# Design review of a minibinder against a polymerase beta nucleotidyltransferase domain

The target was a polymerase beta nucleotidyltransferase domain-containing protein from Pseudomonadota.

Target sequence: MTMPWPCWPSWSDAMAQIDADDLTLLLHCLRHTLPVQEGIRVYVFGSRATYKARPYSDLDLALEHPSHPLPPGLLFQLQSALSESDLPYRVDVIDLNAVSDEFRQAIAPDLVPLELK

Starting binder sequence: QLVPVMELGGFLVYYDEENRQYIVPFEVDGRRFVARIPASLVSGMSEPKLRRRIRKHVYRLMNRIEKELERAAQ

Computed backbone of the complex, before any changes:
């Protein structure tokens, strides 16, 4: 018998499977690491974007600057901040401007934007 | 008779006085497991931080177990 996951997460109003408290932590890390005025877009993809995630699944993020790839140090800084946070799962971060066209096309239909305001 | 000391999103968390550790039963794919968190690893934490740290430990273990089960099924 498979036990249902009781009170598994109160999903936020975002269209991705992220607990509301975890989304607050995630947005905090993003706002403190990313230069907000650069217009960097953040998306969820993978299992949490396609509603196939379990509460403990990894979180896959894709970042996109409007005109050029992100500096490599910025991705490292963000991954380090997320790793040190109280988020209970691993967060994998990629740069949409640095991946192959094939990979970008494969995940494009699943991208769920996060609002950084 | 063991009584839970807290609940985390559907997990019951117990405390083992003899071994000074938290005990968290859980399931992955219908199989039963137990996470054990020595009290020394969370010493001095506020209750909110303690709860988050226990959840992080359990989630990381559940993820690891799931990946191991998927690999064994290949």
């Amino acid at each position: 018998m498979t036990m249902p996951w009781p009170c598994w997460p109160s999903w936020s109003d975002a269209m991705a499977q992220i607990d509301a408290d975890d989304l607050t932590l995630l947005l905090h890390c993003l706002r403190h690491t990313l230069p907000v005025q650069e217009g960097i877009r953040v998306y969820v993809f993978g299992s949490r974007a396609t509603y196939k995630a379990r509460p403990y699944s990894d979180l896959d993020l894709a970042l996109e600057h409007p005109s050029h790839p992100l500096p490599p140090g910025l991705l490292f800084q963000l991954q380090s901040a997320l790793s040190e946070s109280d988020l209970p799962y691993r967060v994998d971060v990629i740069d949409l401007n640095a991946v192959s066209d094939e990979f970008r096309q494969a995940i494009a239909p699943d991208l769920v934007p996060l609002e950084l305001k | 008779q063991l009584v839970p000391v807290m609940e985390l999103g559907g997990f019951l968390v117990y405390y083992d006085e003899e071994n000074r550790q938290y005990i968290v039963p859980f399931e992955v794919d219908g199989r039963r497991f137990v996470a054990r968190i020595p009290a020394s690893l969370v010493s001095g934490m506020s209750e909110p931080k303690l709860r988050r740290r226990i959840r992080k430990h359990v989630y990381r273990l559940m993820n690891r177990i799931e990946k191991e089960l998927e690999r064994a099924a290949q």

Nothing was measured in a lab: every structure and outcome was a computed prediction.

## Glycine 9 to alanine, phenylalanine 26 to valine, aspartate 29 to tyrosine

In the binder's loops, Gly9 grazed target Pro6 and Cys7, and Asp29 formed a salt bridge with target Arg54. Phe26, on its third strand, had no stable contact. The variant ranked better than the start and became the current lead.

Ala9, Val26 and Tyr29 only brushed target Pro9, Trp5 and Arg54, respectively, while binder Asn63 moved its hydrogen bond from the backbone of target Tyr56 to Asp58. With a salt bridge gone, these contacts did not readily explain the gain.

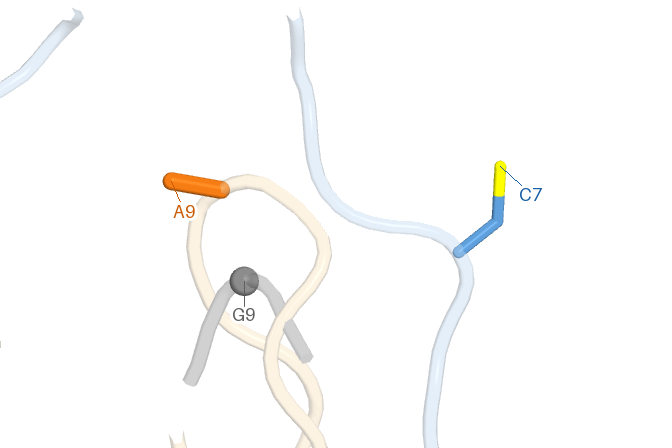
Glycine 9 to alanine near target Cys7, with the old residue gray, the new one orange and the target blue. The close-ups each come from a single predicted structure, whose polar contacts are dashed; the text goes by what most predictions agree on, which may be fewer bonds.

## Arginine 53 to isoleucine, lysine 56 to isoleucine

On the binder's helix, Arg53 had no lasting target partner, whereas Lys56 hydrogen-bonded to the backbone of target Ser83 and Ser85 and lay against Pro88. Predicted affinity was far lower, and the changes were dropped.

Ile53 stayed out of contact, and Ile56 kept only Pro88. Isoleucine's side chain cannot donate hydrogen bonds, a loss that probably outweighed binder Asn63 regaining its bond to target Tyr56.

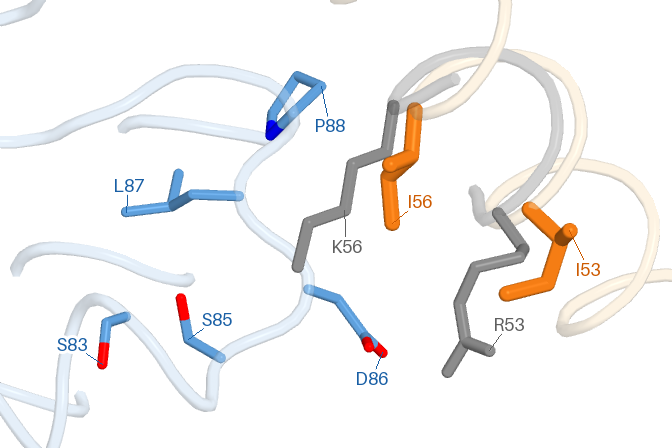
Lysine 56 and arginine 53 to isoleucine, with target Ser83, Ser85, Asp86, Leu87 and Pro88.

## Arginine 32 to lysine, glutamate 66 to aspartate

Arg32, on the binder's fourth strand, rested on target Trp5. Its helical Glu66 lay against target Arg54 and Tyr56, with a salt bridge to the first and a hydrogen bond to the second. Predicted binding was essentially unchanged, so the current lead stayed.

In a shifted pose, Lys32 left Trp5, and the shorter Asp66 held only Tyr56. Either the Arg54 bridge was dispensable, or its loss was offset as binder Asn63 settled against Tyr56 and binder Lys67 moved away from the like charge of target Arg90.

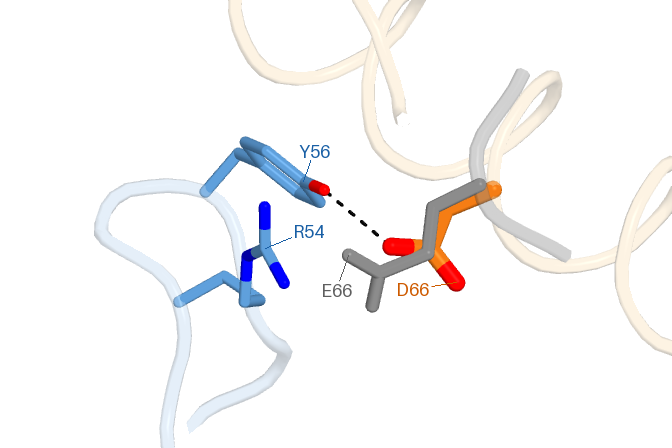
Glutamate 66 to aspartate beside target Arg54 and Tyr56.

## Tyrosine 14 to isoleucine, lysine 56 to methionine

Tyr14, on the binder's second strand, made no regular target contact, while Lys56 engaged target Ser83, Ser85 and Pro88. This variant ranked worse and was set aside.

Ile14 found no partner, and Met56 kept Pro88 without the serine backbone bonds. As the binder moved, its Tyr59 reached target Tyr89, but its Lys49 lost a salt bridge to target Asp86. Methionine has roughly lysine's shape without the amino group, suggesting that the polar tip mattered.

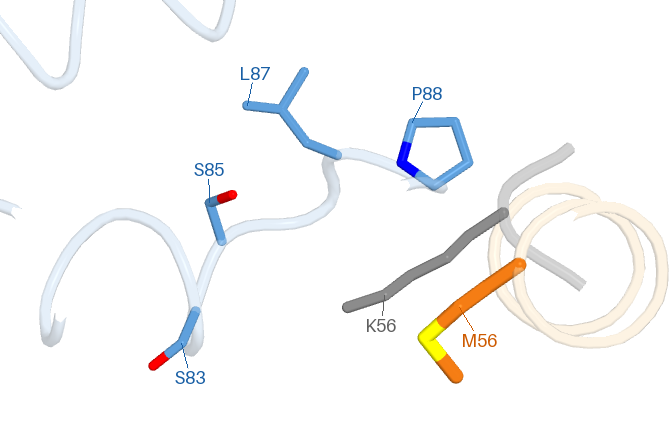
Lysine 56 to methionine among target Ser83, Ser85, Leu87 and Pro88.

## Arginine 32 to methionine, lysine 56 to tyrosine

Binder Arg32 touched target Trp5, and binder Lys56 bonded to the target backbone beside Pro88. The pair of changes was predicted to be very damaging and was not kept.

Met32 lost Trp5. The new tyrosine lay on target Pro88 and Tyr89, and the altered pose put binder Arg60 near target Arg90, another positive charge. Aromatic packing apparently could not replace lysine's hydrogen bonds.

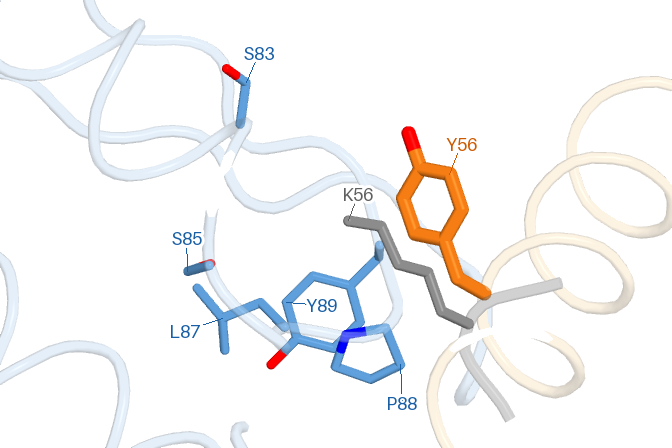
Lysine 56 to tyrosine, with target Ser83, Ser85, Leu87, Pro88 and Tyr89.

## Phenylalanine 11 to methionine, arginine 55 to lysine

Phe11, on the binder's second strand, leaned on target Trp8. On the helix, Arg55 paired with target Asp22 and touched Pro88. Predicted binding was improved, making this the current lead.

Met11 lay against target Pro6, and Lys55 bridged both Asp19 and Asp22 while keeping Pro88. Binder Tyr59 also gained target Tyr89, and binder Asn63 bonded to the backbone of target Tyr56. Engaging two carboxylates plausibly helped, although neither change was tested alone.

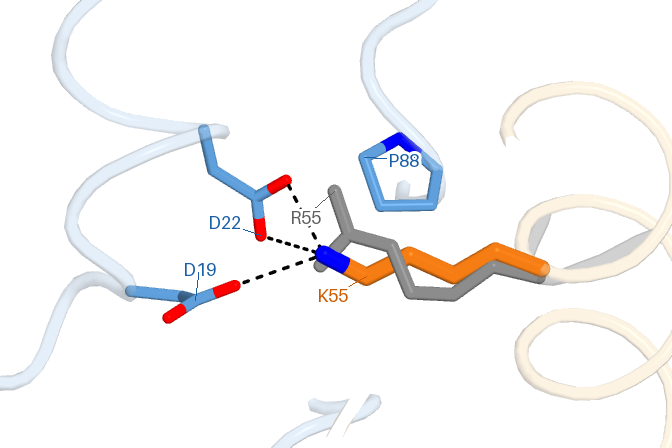
Arginine 55 to lysine beside target Asp19, Asp22 and Pro88.

## Leucine 2 to phenylalanine, methionine 11 to tyrosine, lysine 67 to asparagine

The binder's loop residue Leu2 touched target Met1, and its Met11 touched Pro6. Its helical Lys67 formed a salt bridge with target Asp58, close to Arg90. Predicted affinity was lower, and the current lead stood.

None of the replacements held a contact, the pose moved, and binder Asn63 lost its bond to target Tyr56. Losing these interactions seemingly outweighed any relief from repulsion by Arg90.

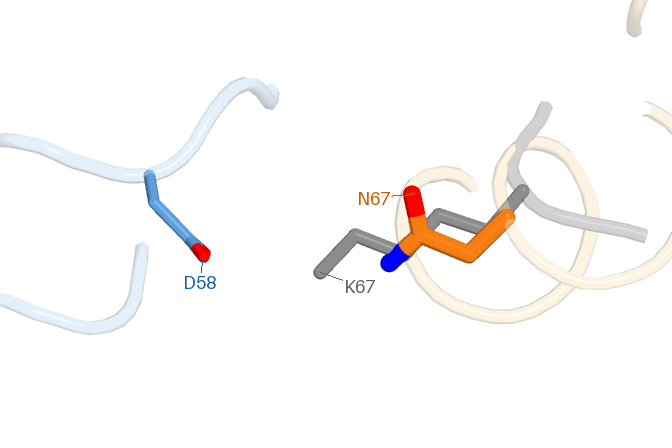
Lysine 67 to asparagine near target Asp58.

## Leucine 2 to lysine, lysine 49 to arginine

Binder Leu2 lay on target Met1, while Lys49, on the helix, sat against target Asp86 in a salt bridge. The changes were predicted to be harmless but offered no gain and were not adopted.

Lys2 let go of Met1, suggesting that this contact mattered little. Arg49 preserved the interactions with Asp86, as suited another long, positive side chain.

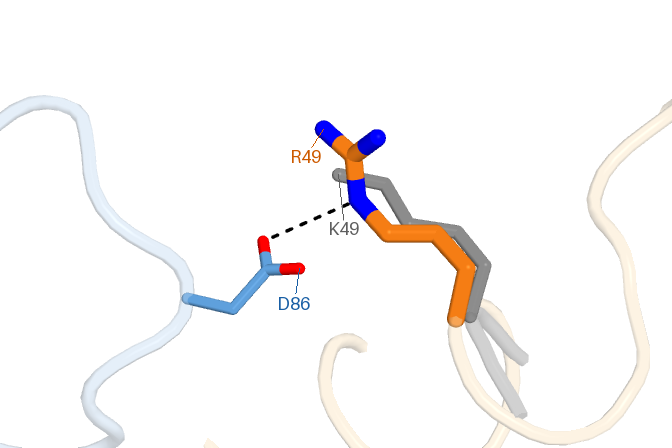
Lysine 49 to arginine beside target Asp86.

## Valine 26 to alanine, tyrosine 59 to glutamine

Binder Val26 only grazed target Trp5, whereas Tyr59, on the helix, nestled among target Pro55, Tyr56, Pro88 and Tyr89. The variant ranked far worse and was discarded.

The binder could not be placed reliably, so its new contacts were unknown. Glutamine lacks a broad aromatic face to set against proline and tyrosine rings, which seemed a likelier cause than trimming Val26.

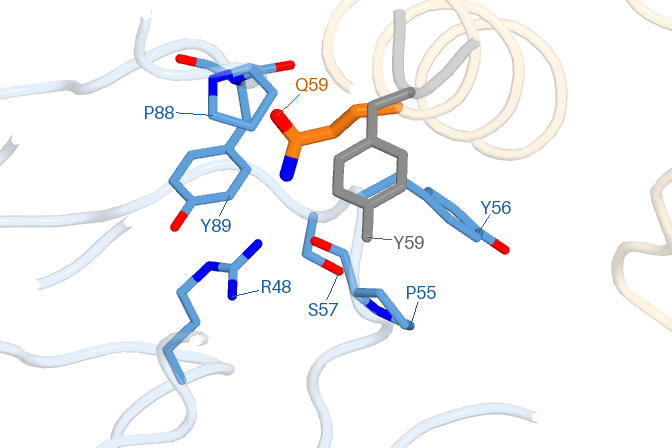
Tyrosine 59 to glutamine, laid onto the earlier design's pose, with target Arg48, Pro55, Tyr56, Ser57, Pro88 and Tyr89.

## Arginine 32 to glutamine, methionine 62 to valine, lysine 67 to phenylalanine

Binder Arg32 contacted target Trp5. On the helix, Met62 lay against target Trp8 and Tyr56, and Lys67 paired with target Asp58. Predicted binding was sharply reduced, leaving the current lead in place.

In the shifted complex, Gln32 and Phe67 had no stable partners, and Val62 kept only Tyr56. Binder Asn63 gained packing on Tyr56 but lost its hydrogen bond to Asp58. Losing both links to Asp58 may have hurt, as may valine's poor fit to helices.

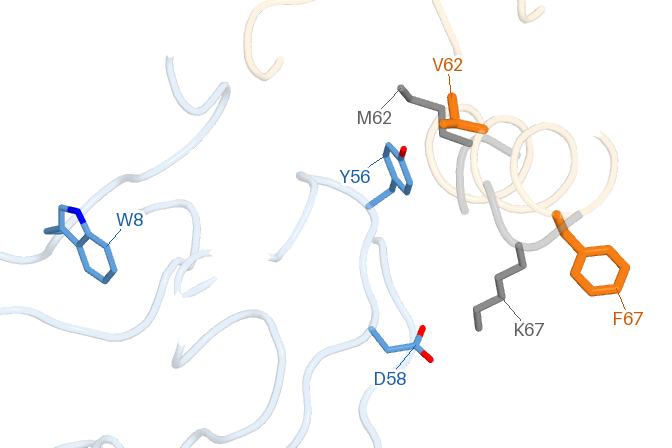
Methionine 62 to valine and lysine 67 to phenylalanine, with target Trp8, Tyr56 and Asp58.

## Valine 26 to phenylalanine, arginine 32 to leucine

Both binder strand residues met target Trp5, Val26 only faintly. The changes were predicted to be tolerated, ranking about level with the current lead, which was retained.

Neither replacement stayed in contact with the target, implying that Trp5 contributed little through these positions.

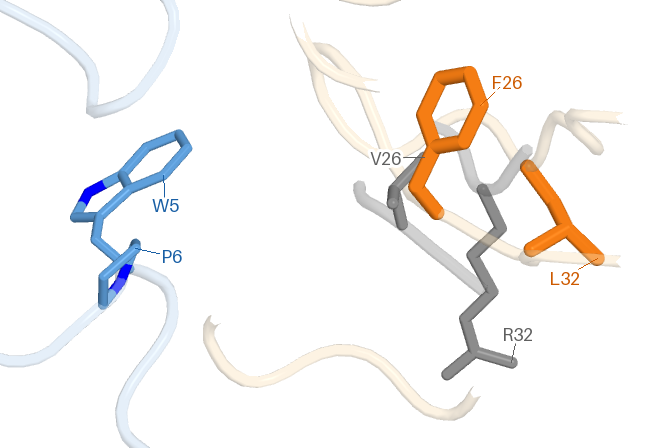
Valine 26 to phenylalanine and arginine 32 to leucine near target Trp5 and Pro6.

## Arginine 32 to valine, lysine 55 to isoleucine, methionine 62 to tryptophan

Binder Lys55 bridged target Asp19 and Asp22 while touching Pro88. Binder Arg32 met target Trp5, and Met62 met target Trp8 and Tyr56. Predicted affinity was much lower, so the variant was dropped.

Val32 had no partner, Ile55 kept only Pro88, and Trp62 kept only Tyr56. The binder shifted, separating its Tyr29 from target Arg54 and its Lys49 from target Asp86. Removing the charge facing two aspartates was a likely cause, though tryptophan's bulk could have contributed.

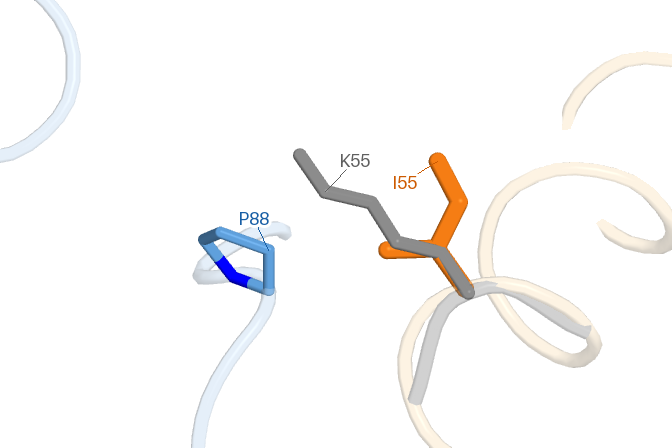
Lysine 55 to isoleucine near target Pro88, with the old binder laid onto the new pose.

## Tyrosine 29 to arginine, lysine 55 to glutamate, methionine 62 to leucine

Binder Tyr29 rested on target Arg54, Lys55 engaged target Asp19, Asp22 and Pro88, and Met62 touched target Trp8 and Tyr56. The combination was predicted to be very harmful and was not carried forward.

No dependable pose emerged. In the previous arrangement, Glu55 would have faced two aspartates and Arg29 another arginine, making charge repulsion a plausible explanation.

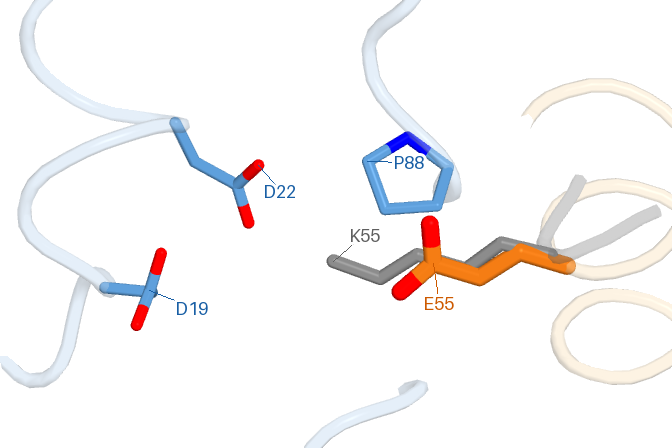
Lysine 55 to glutamate, with target Asp19, Asp22 and Pro88.

## Glutamate 27 to glutamine, arginine 32 to tyrosine, arginine 52 to phenylalanine

The binder's strand residues Glu27 and Arg32 lay against target Trp5. Its helical Arg52 touched target Leu25 and Asp86, forming a salt bridge with the latter. This variant ranked worse and was left behind.

Gln27 grazed Trp5, and Tyr32 rested on it. Phe52 contacted target Asp21, Leu25 and Asp86 but offered no charge, and binder Lys67 lost its bridge to target Asp58. The added packing probably could not repay two salt bridges.

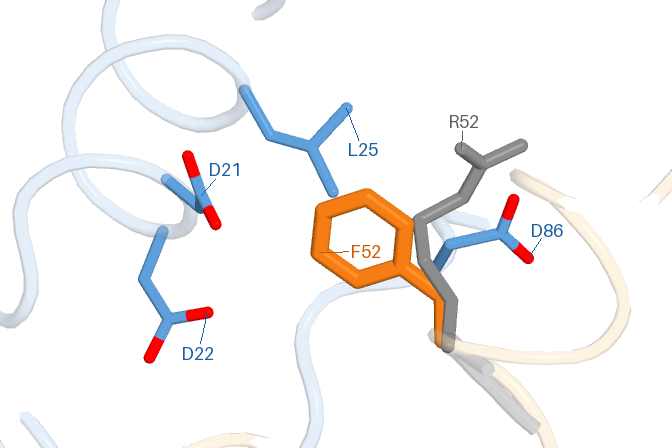
Arginine 52 to phenylalanine among target Asp21, Asp22, Leu25 and Asp86.

## Lysine 55 to tyrosine, lysine 56 to phenylalanine

Both binder lysines lay against target Pro88, and Lys55 also paired with Asp19 and Asp22. Predicted binding was greatly reduced, and the current lead remained.

The variant's placement was too uncertain to assign contacts. Two bulky, uncharged rings presumably suited this acidic region less well than flexible, positive side chains.

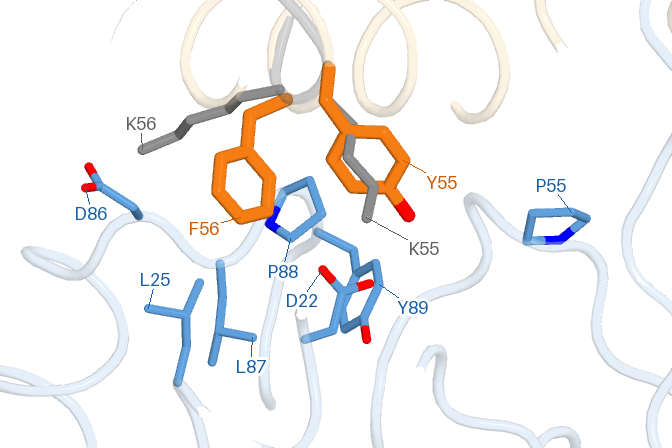
Lysine 55 to tyrosine and lysine 56 to phenylalanine, laid onto the earlier design's pose, with target residues including Asp22, Asp86 and Pro88.

## Glutamate 17 to arginine, arginine 60 to phenylalanine

Glu17, in a binder loop, had no consistent target contact, and Arg60, on the helix, only skimmed target Pro88 and Arg90. Predicted affinity was higher, and the variant became the current lead.

Arg17 remained out of contact, while Phe60 settled on target Pro88 and Tyr89. Replacing a positive charge near Arg90 with a ring that could pack was the likelier source of the gain, though the two changes were not separated.

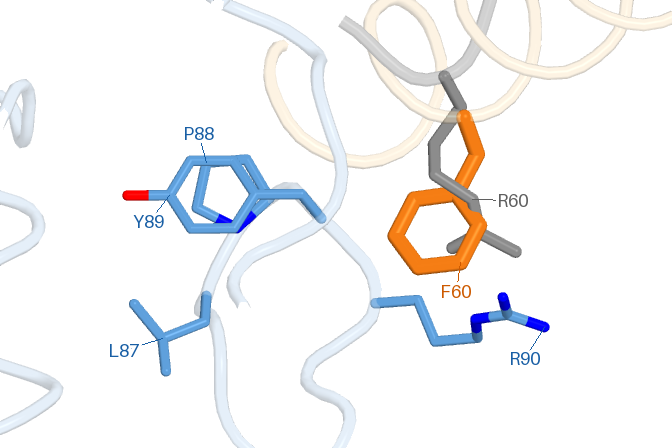
Arginine 60 to phenylalanine beside target Leu87, Pro88, Tyr89 and Arg90.

## Tyrosine 59 to methionine, methionine 62 to phenylalanine

In the current lead, binder Tyr59 contacted target Pro55, Tyr56 and Pro88, and binder Met62 touched Tyr56. The variant ranked much worse and was not kept.

Both replacements retained those partners and added target Trp11 in a shifted pose. Binder Tyr29 also hydrogen-bonded to target Arg54, and binder Asn63 lay against Tyr56. These contacts did not explain the drop, although methionine may have fitted less snugly than the tyrosine ring.

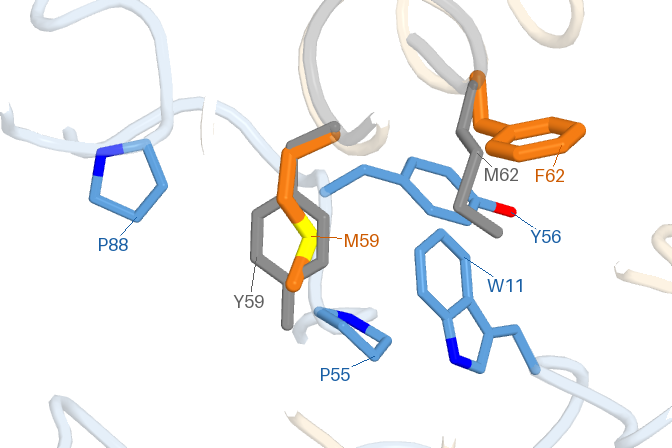
Tyrosine 59 to methionine and methionine 62 to phenylalanine near target Trp11, Pro55, Tyr56 and Pro88, with the old binder laid onto the new pose.

## The final design and what the predictions favored

The best design carried glycine 9 to alanine, phenylalanine 11 to methionine, glutamate 17 to arginine, phenylalanine 26 to valine, aspartate 29 to tyrosine, arginine 55 to lysine and arginine 60 to phenylalanine. It ranked far better than the start, with a confidently predicted interface.

Final binder sequence: QLVPVMELAGMLVYYDRENRQYIVPVEVYGRRFVARIPASLVSGMSEPKLRRRIKKHVYFLMNRIEKELERAAQ

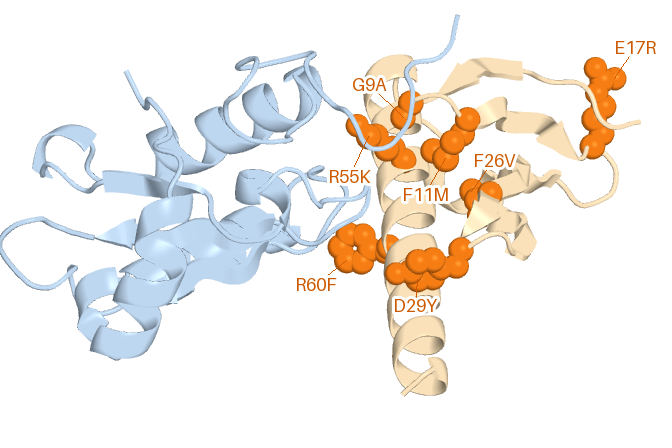
The final complex, with the target pale blue, the binder pale orange and side chains that differ from the start as orange spheres.

The binder's helix carried most of the interface, though preferences at single positions were inferred from grouped changes. The predictions favored positive side chains at one end: lysine or arginine at 49 and arginine at 52 for target Asp86, lysine at 55 for target Asp19 and Asp22, and lysine at 56 for the backbone of target Ser83 and Ser85.

Further along, they favored aromatic rings, with binder Tyr59 against target Pro55, Tyr56 and Pro88, and binder Phe60 against Pro88 and Tyr89. Binder Met62 supplied flexible, nonpolar packing on target Tyr56, while Asn63, an acidic residue at 66 and Lys67 made polar links to the target loop holding Tyr56 and Asp58. Binder positions 2, 26 and 32 appeared permissive.

The predictions argued against hydrophobic or aromatic replacements at binder positions 52, 55 and 56, a negative charge at 55, and removing the ring at 59 or the charge at 67. Every variant that replaced Met62 also ranked far worse, though each altered another interface residue too.